# Designing a minibinder against the acetolactate synthase small subunit

The binder covered an exposed strand of the bacterial acetolactate synthase small subunit, along with a neighbouring hydrophobic patch and the polar loops around it. The 90-residue starting design paired a strand of its own with the target's, backbone to backbone, and reached the rest of the site mainly from two helices. Every structure and binding outcome described here was computed rather than measured.

Target sequence: MSAARPAPAADPIGTHAISVFVNNKPGVLVRVALVFARRGFNIESLVVSPGVEDRFSRMTITCSGRRDDLVQVVKQVAKLIDVVHAIDHTRA

Starting binder: QEYVFDLKPDNDNEKVIKKIRENKKELIKMLEDNKGRLKSPHFVALFKLPAAIVLSFAERHADQAPEIKKEVKQLKKDLKKIDKRIEKAQ

Backbone model:
């Protein structure tokens, strides 16, 4: 908790991109989607890239929401069983 | 081999109908490109997520216009056919 003078509207709604690399087991992608939904994120696009091996795929999700909420979404997704990693690619 | 789905809400009925149709076409392309994988539980798991999300997008707009509701009904019929095809391949 910081005393500072306010920060404001420093956390407006923005557009974010998250890359998720998963082991394709039943339920993994539903669990990923639920993390976004529980935090009120609207998914605005989905890119699905099946891996050369059937077991793995990459999924890129774009969504709108506050950056602080996105940080929590990425942390929660990265903790899920069968998520190998999740990376925030927002604007860069 | 990327499959892209536009899920951004829109108040323009013609744009919503276009998105529903394009998302359905993208699902069908994903299925056809990977028809040799229909026995794979990994591929089936991967396919089911965009299928559910595309349907959810369409359903959220169904009450926006009668023509959108008709597109949602057609999408449901087409997804049932896809489900049967996957089931048959098992």
């Amino acid at each position: 908790m910081s005393a500072a003078r306010p920060a404001p509207a420093a956390d407006p709604i923005g557009t974010h991109a998250i890359s998720v690399f998963v082991n394709n087991k039943p339920g993994v992608l539903v669990r990923v989607a639920l993390v976004f939904a529980r935090r009120g994120f609207n998914i605005e696009s989905l890119v699905v890239s099946p891996g050369v091996e059937d077991r793995f795929s990459r999924m890129t999700i774009t969504c709108s929401g506050r950056r602080d909420d996105l940080v929590q979404v990425v942390k929660q997704v990265a903790k899920l069983i069968d998520v190998v990693h999740a990376i925030d690619h927002t604007r860069a | 081999q990327e499959y892209v789905f536009d899920l951004k809400p829109d108040n323009d009925n013609e744009k919503v109908i276009k998105k529903i149709r394009e998302n359905k076409k993208e699902l069908i392309k994903m299925l056809e490109d990977n028809k040799g994988r229909l026995k794979s539980p990994h591929f089936v798991a991967l396919f089911k997520l965009p299928a559910a999300i595309v349907l959810s997008f369409a359903e959220r707009h169904a009450d926006q216009a009668p023509e959108i509701k008709k597109e949602v009904k057609q999408l449901k019929k087409d997804l049932k056919k896809i489900d049967k095809r996957i089931e048959k391949a098992q």

Each candidate was made from the working design, meaning the best binder so far, and compared with it. All replacements were in the binder.

1. The L46F candidate's predicted affinity stayed about level with the starting design's. In the second helix, leucine already touched target V48, P50 and S57. Phenylalanine also reached target N24 and S49, but the wider contact brought no clear benefit, so leucine stayed.

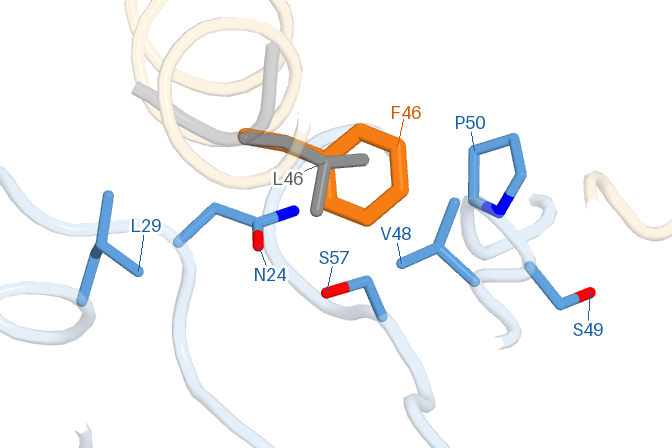
L46F near target N24, V48, S49, P50 and S57, with the old side chain gray, the new one orange and target residues blue. The close-ups each come from a single predicted structure, whose polar contacts are dashed; the text counts only contacts that most of the models share.

2. The L7F candidate was compared with the working design, and its predicted binding was judged equivalent. Either loop residue lay against target I43, E44 and S45 and made a backbone hydrogen bond with E44. The ring found no new partner and was not kept.

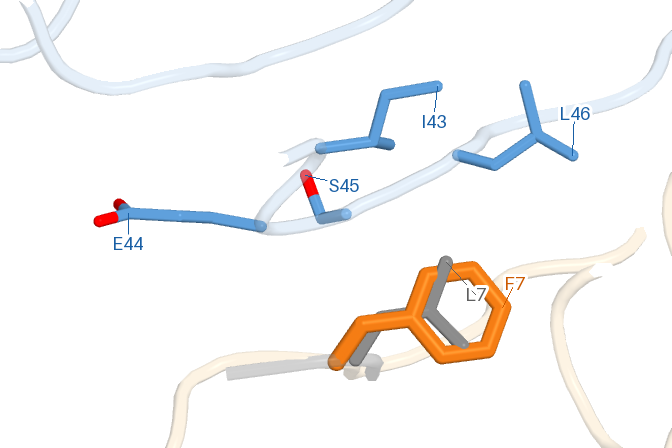
L7F beside target I43, E44 and S45.

3. Next came P50N, which badly hurt modelled binding. Proline in the second helix had rested against target V48, whereas asparagine only grazed target L46 and V48. A polar amide probably suited this greasy surface poorly, and a new contact between binder A45 and target P26 did not compensate.

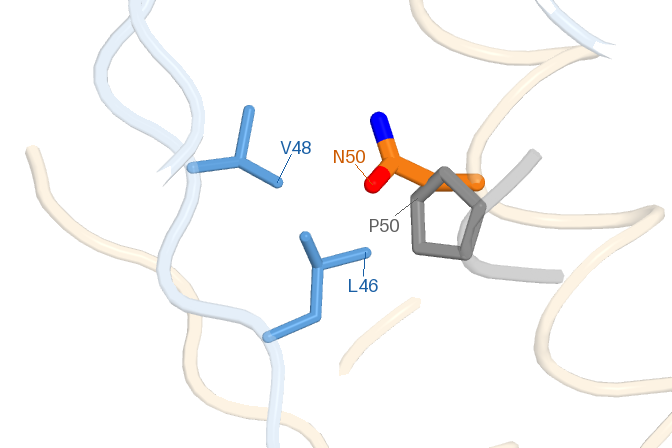
P50N opposite target L46 and V48.

4. When P50I went into the binder, predicted affinity fell. Isoleucine touched target L46 and V48, and binder A45 again met target P26, but binder L7 lost target S45. The loss was milder than with asparagine, suggesting that hydrophobicity helped here but proline's shape also mattered. Proline stayed.

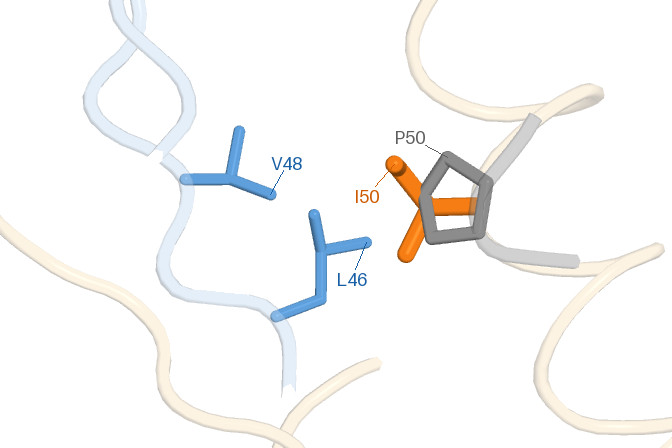
P50I opposite target L46 and V48.

5. In the computational screen, E2Q was predicted to leave binding essentially unchanged. Just before the binder's strand, glutamine kept glutamate's contact with target V47 and added a hydrogen bond to target S49. Such a bond may gain little over bonding to water, and the replacement was set aside.

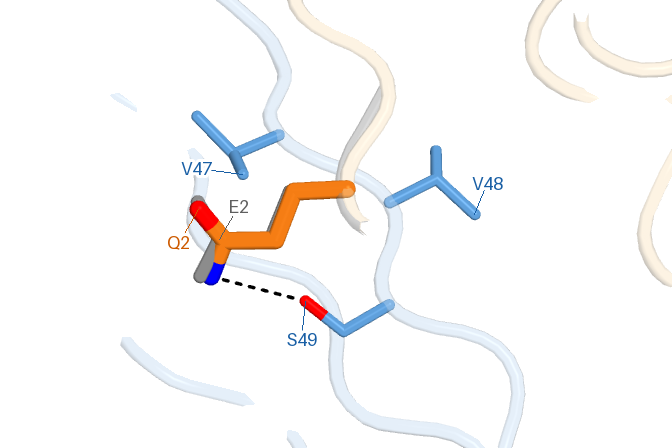
E2Q alongside target V47, V48 and S49.

6. The Q1H+Y3R candidate's predicted affinity sank far below the working design's. Binder position 1 only brushed the target with either residue. In the strand, arginine preserved the backbone hydrogen bond to target V48 but lost tyrosine's contact with target P50. Aromatic rings often sit well against proline, making that loss a plausible cause, although neither replacement was tested alone.

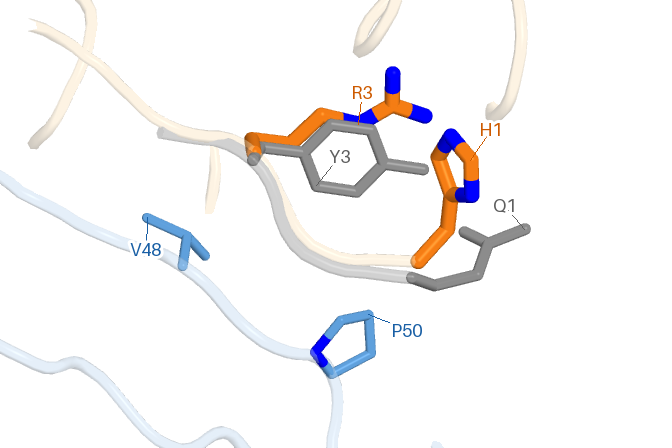
Q1H+Y3R near target V48 and P50.

7. The H42D+L49Y candidate was weighed against the working design, and its predicted binding was judged better. Both positions lay in the second helix. Aspartate stayed against target D54 and R55 but gave up histidine's contact and hydrogen bond with target N24. Tyrosine kept target L29 and exchanged target M59 for V30. Elsewhere, binder S40 settled against target D54 and binder F43 against target P50, while binder L7 left target I43. An acid may have suited the nearby positive charge of target R55, but the credit could not be divided. Both replacements entered the working design.

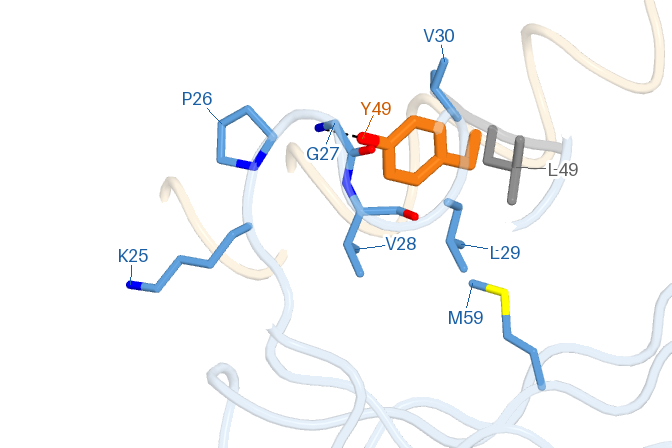
L49Y among target L29, V30 and M59.

8. Next was E2D+F43N, which greatly weakened modelled binding. Aspartate kept target V47 and gained a hydrogen bond to target S49. In the second helix, asparagine traded phenylalanine's contact with target P50 for a hydrogen bond to target N24. Binder S40 and D42 both lost their hold on target D54, although binder M30, R37 and P50 gained contacts. Losing the ring and disturbing the polar cluster may have outweighed those gains, but neither replacement was isolated.

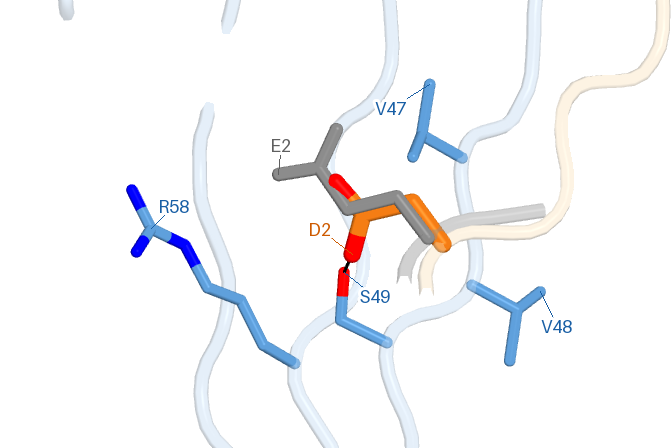
E2D near target V47, S49 and R58.

9. When E2Q was put into the updated working design, predicted affinity fell. Glutamine still touched target V47, this time without bonding to target S49, and binder L7 regained target I43. These contacts did not clearly explain the decline. A replacement that had been neutral in one background was costly in another, and glutamate stayed.

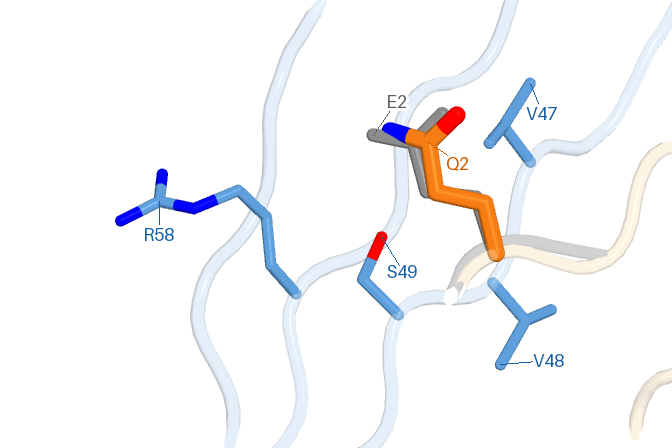
E2Q near target V47, S49 and R58.

10. In the screen, Y3I was predicted to weaken binding sharply. Isoleucine retained both the backbone bond to target V48 and the contact with target P50, but binder F43 lost its own contact with that proline. Together with candidate 6, this suggested that tyrosine's ring helped organize the packing there.

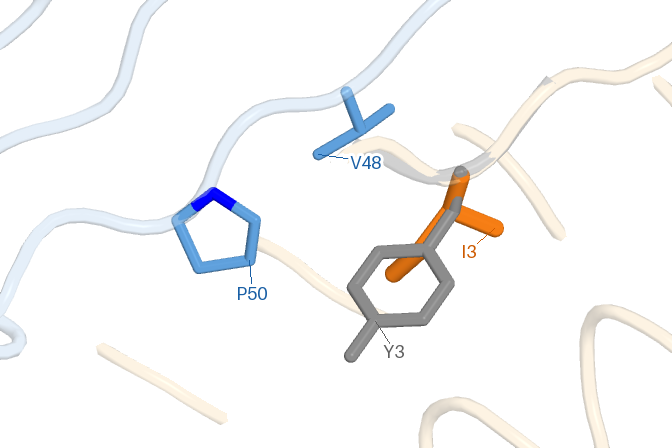
Y3I beside target V48 and P50.

11. The E26Q candidate's predicted affinity rose above the working design's. Neither residue at this first-helix position made lasting contact with the target, so contacts offered no explanation. Removing a negative charge might have altered the binder's stability or overall electrostatics. The replacement was carried forward.

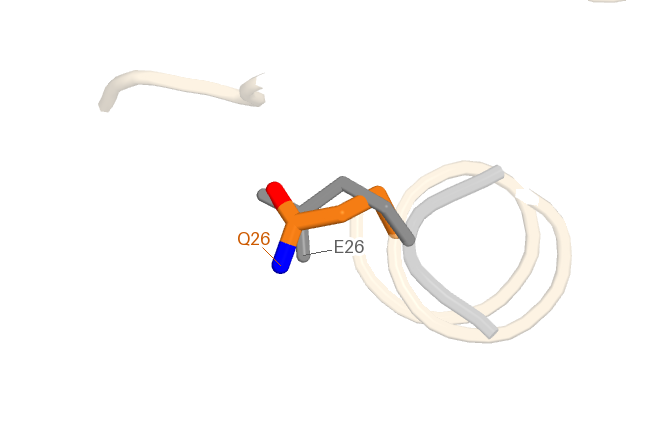
E26Q, with no target residue close enough to be drawn.

12. The V4T+A45S candidate was assessed, and its predicted binding was judged equivalent to the working design's. In the strand, threonine, which resembles valine in shape, maintained the contact with target V47. In the second helix, alanine had rested on target P26, whereas serine only skimmed target N24, K25 and P26. Binder Y49 also reached target A33. Neither replacement was kept.

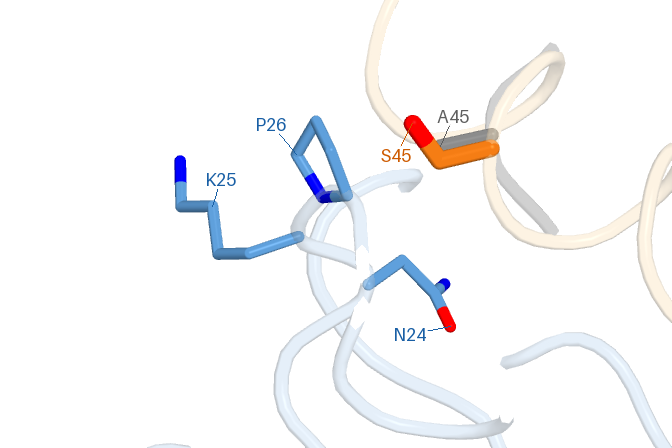
A45S beside target N24, K25 and P26.

13. Then came A45M, which severely hurt predicted binding. Methionine touched target P26 just as alanine had, so the contacts did not account for the loss. Since serine had been tolerated in the preceding pair, the likeliest reading was that space beside this target loop favored a small side chain.

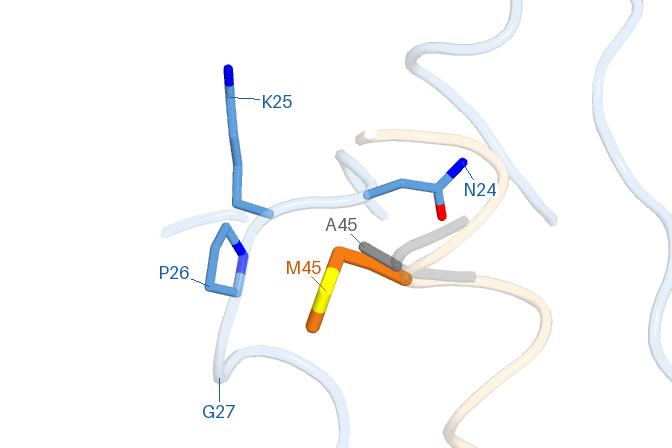
A45M beside target N24, K25, P26 and G27.

14. With M30V in the binder, computed affinity fell steeply. Methionine had reached from the first helix to target V48, while valine made no consistent target contact. Binder P50 also shifted from target V48 to target L46, and binder L7 gained packing against target E44. Valine was probably too short, and its branching near the backbone is generally less favorable in helices.

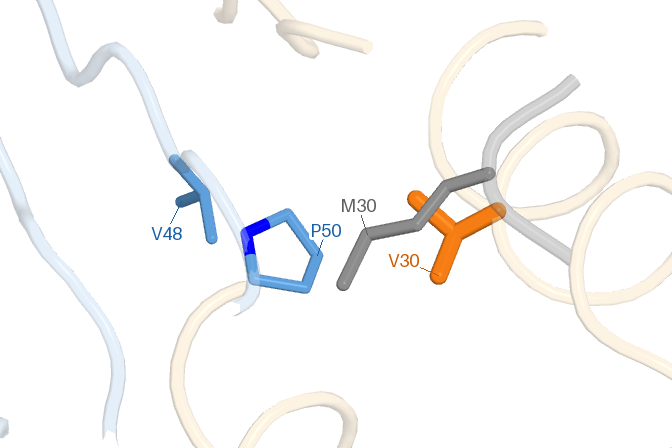
M30V near target V48 and P50.

15. In the screen, Y49M was predicted to strengthen binding. Tyrosine had touched target L29, V30 and L46 and hydrogen-bonded to the backbone of L29. Methionine instead lay among target N24, V28, L29 and M59, while binder L46 lost target V48. The flexible, unbranched side chain apparently fitted this largely hydrophobic patch well enough to outweigh the lost hydrogen bond. It joined the working design.

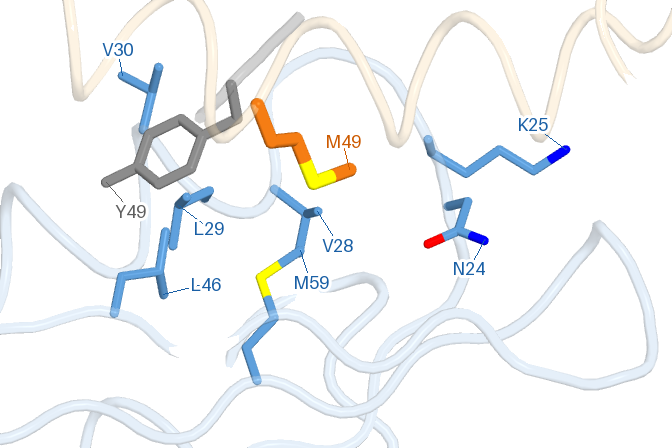
Y49M among target N24, V28, L29, V30, L46 and M59.

16. The M30Y candidate's predicted affinity dropped far below the working design's. Methionine by now only grazed target V48 and P50, and tyrosine pressed against both. However, binder R37 lost its hydrogen bond to the backbone of target G51, binder S40 its packing against target D54, and binder D42 its salt bridge with target K25. The bulky ring may have pushed these partners apart, so methionine stayed.

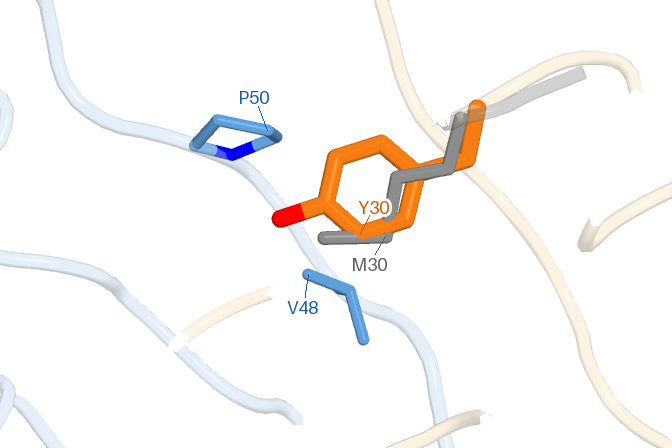
M30Y near target V48 and P50.

17. Next came L46M, which made no clear difference to modelled binding. Methionine kept leucine's contacts with target N24 and P50 but lost target S57. As with the earlier phenylalanine, this position seemed to accept different sizeable hydrophobic residues. Leucine was retained.

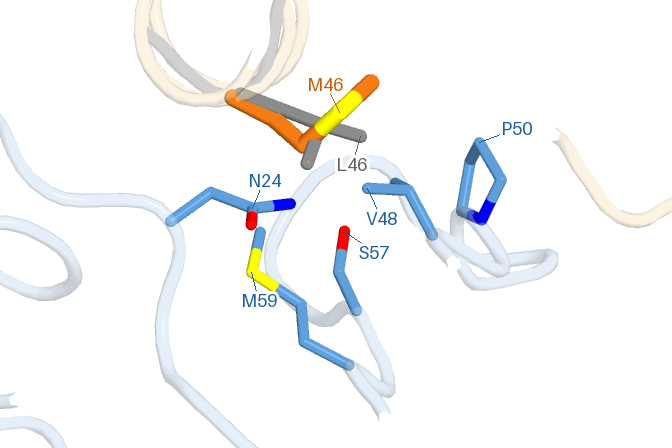
L46M among target N24, P50 and S57.

18. With F5E, predicted binding became far worse. Phenylalanine in the binder's strand had covered target L46 and V48 while making a backbone hydrogen bond with target L46. The candidate could not be placed reliably on the target, so its contacts were unknown. Putting a charge on that hydrophobic surface was the probable cost, and phenylalanine stayed.

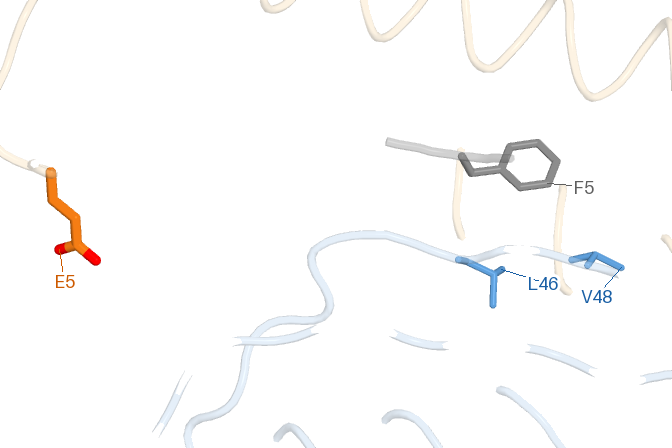
F5E laid onto the earlier design's pose, beside target L46 and V48.

The best design overall carried E26Q+H42D+L49M, with position 49 having passed through tyrosine. Its predicted binding was far better than the starting design's, and its interface was modelled with confidence.

Final binder: QEYVFDLKPDNDNEKVIKKIRENKKQLIKMLEDNKGRLKSPDFVALFKMPAAIVLSFAERHADQAPEIKKEVKQLKKDLKKIDKRIEKAQ

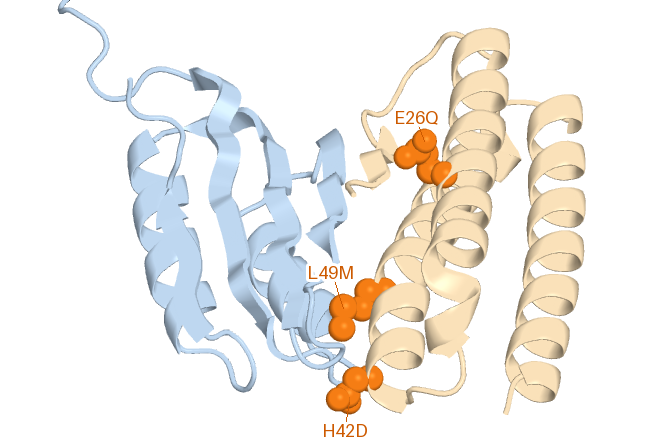
The final complex, with the target pale blue, the binder pale orange and the side chains that differ from the start as orange spheres.

The predictions favored a binder whose Y3, F5, L7 and K8 hydrogen-bonded through their backbones to target V48, L46 and E44. Around that pairing, they favored aromatic rings at binder positions 3 and 5, and probably 43. On the hydrophobic patch, the preferred binder residues were a flexible methionine at 49, proline at 50 and a sizeable nonpolar side chain at 46, with I53 also touching target L29. Binder position 45 did best when small, 30 as methionine and 26 as neutral glutamine. At the polar rim, the favored arrangement held binder R37 and S40 against target D54, and binder D42 against target K25.

The predictions argued against a negative charge at binder position 5, a polar amide at 50, bulk at 45, and either a short branched residue or a large ring at 30. They also gave little reason to pursue an added contact that came at the expense of neighbouring ones.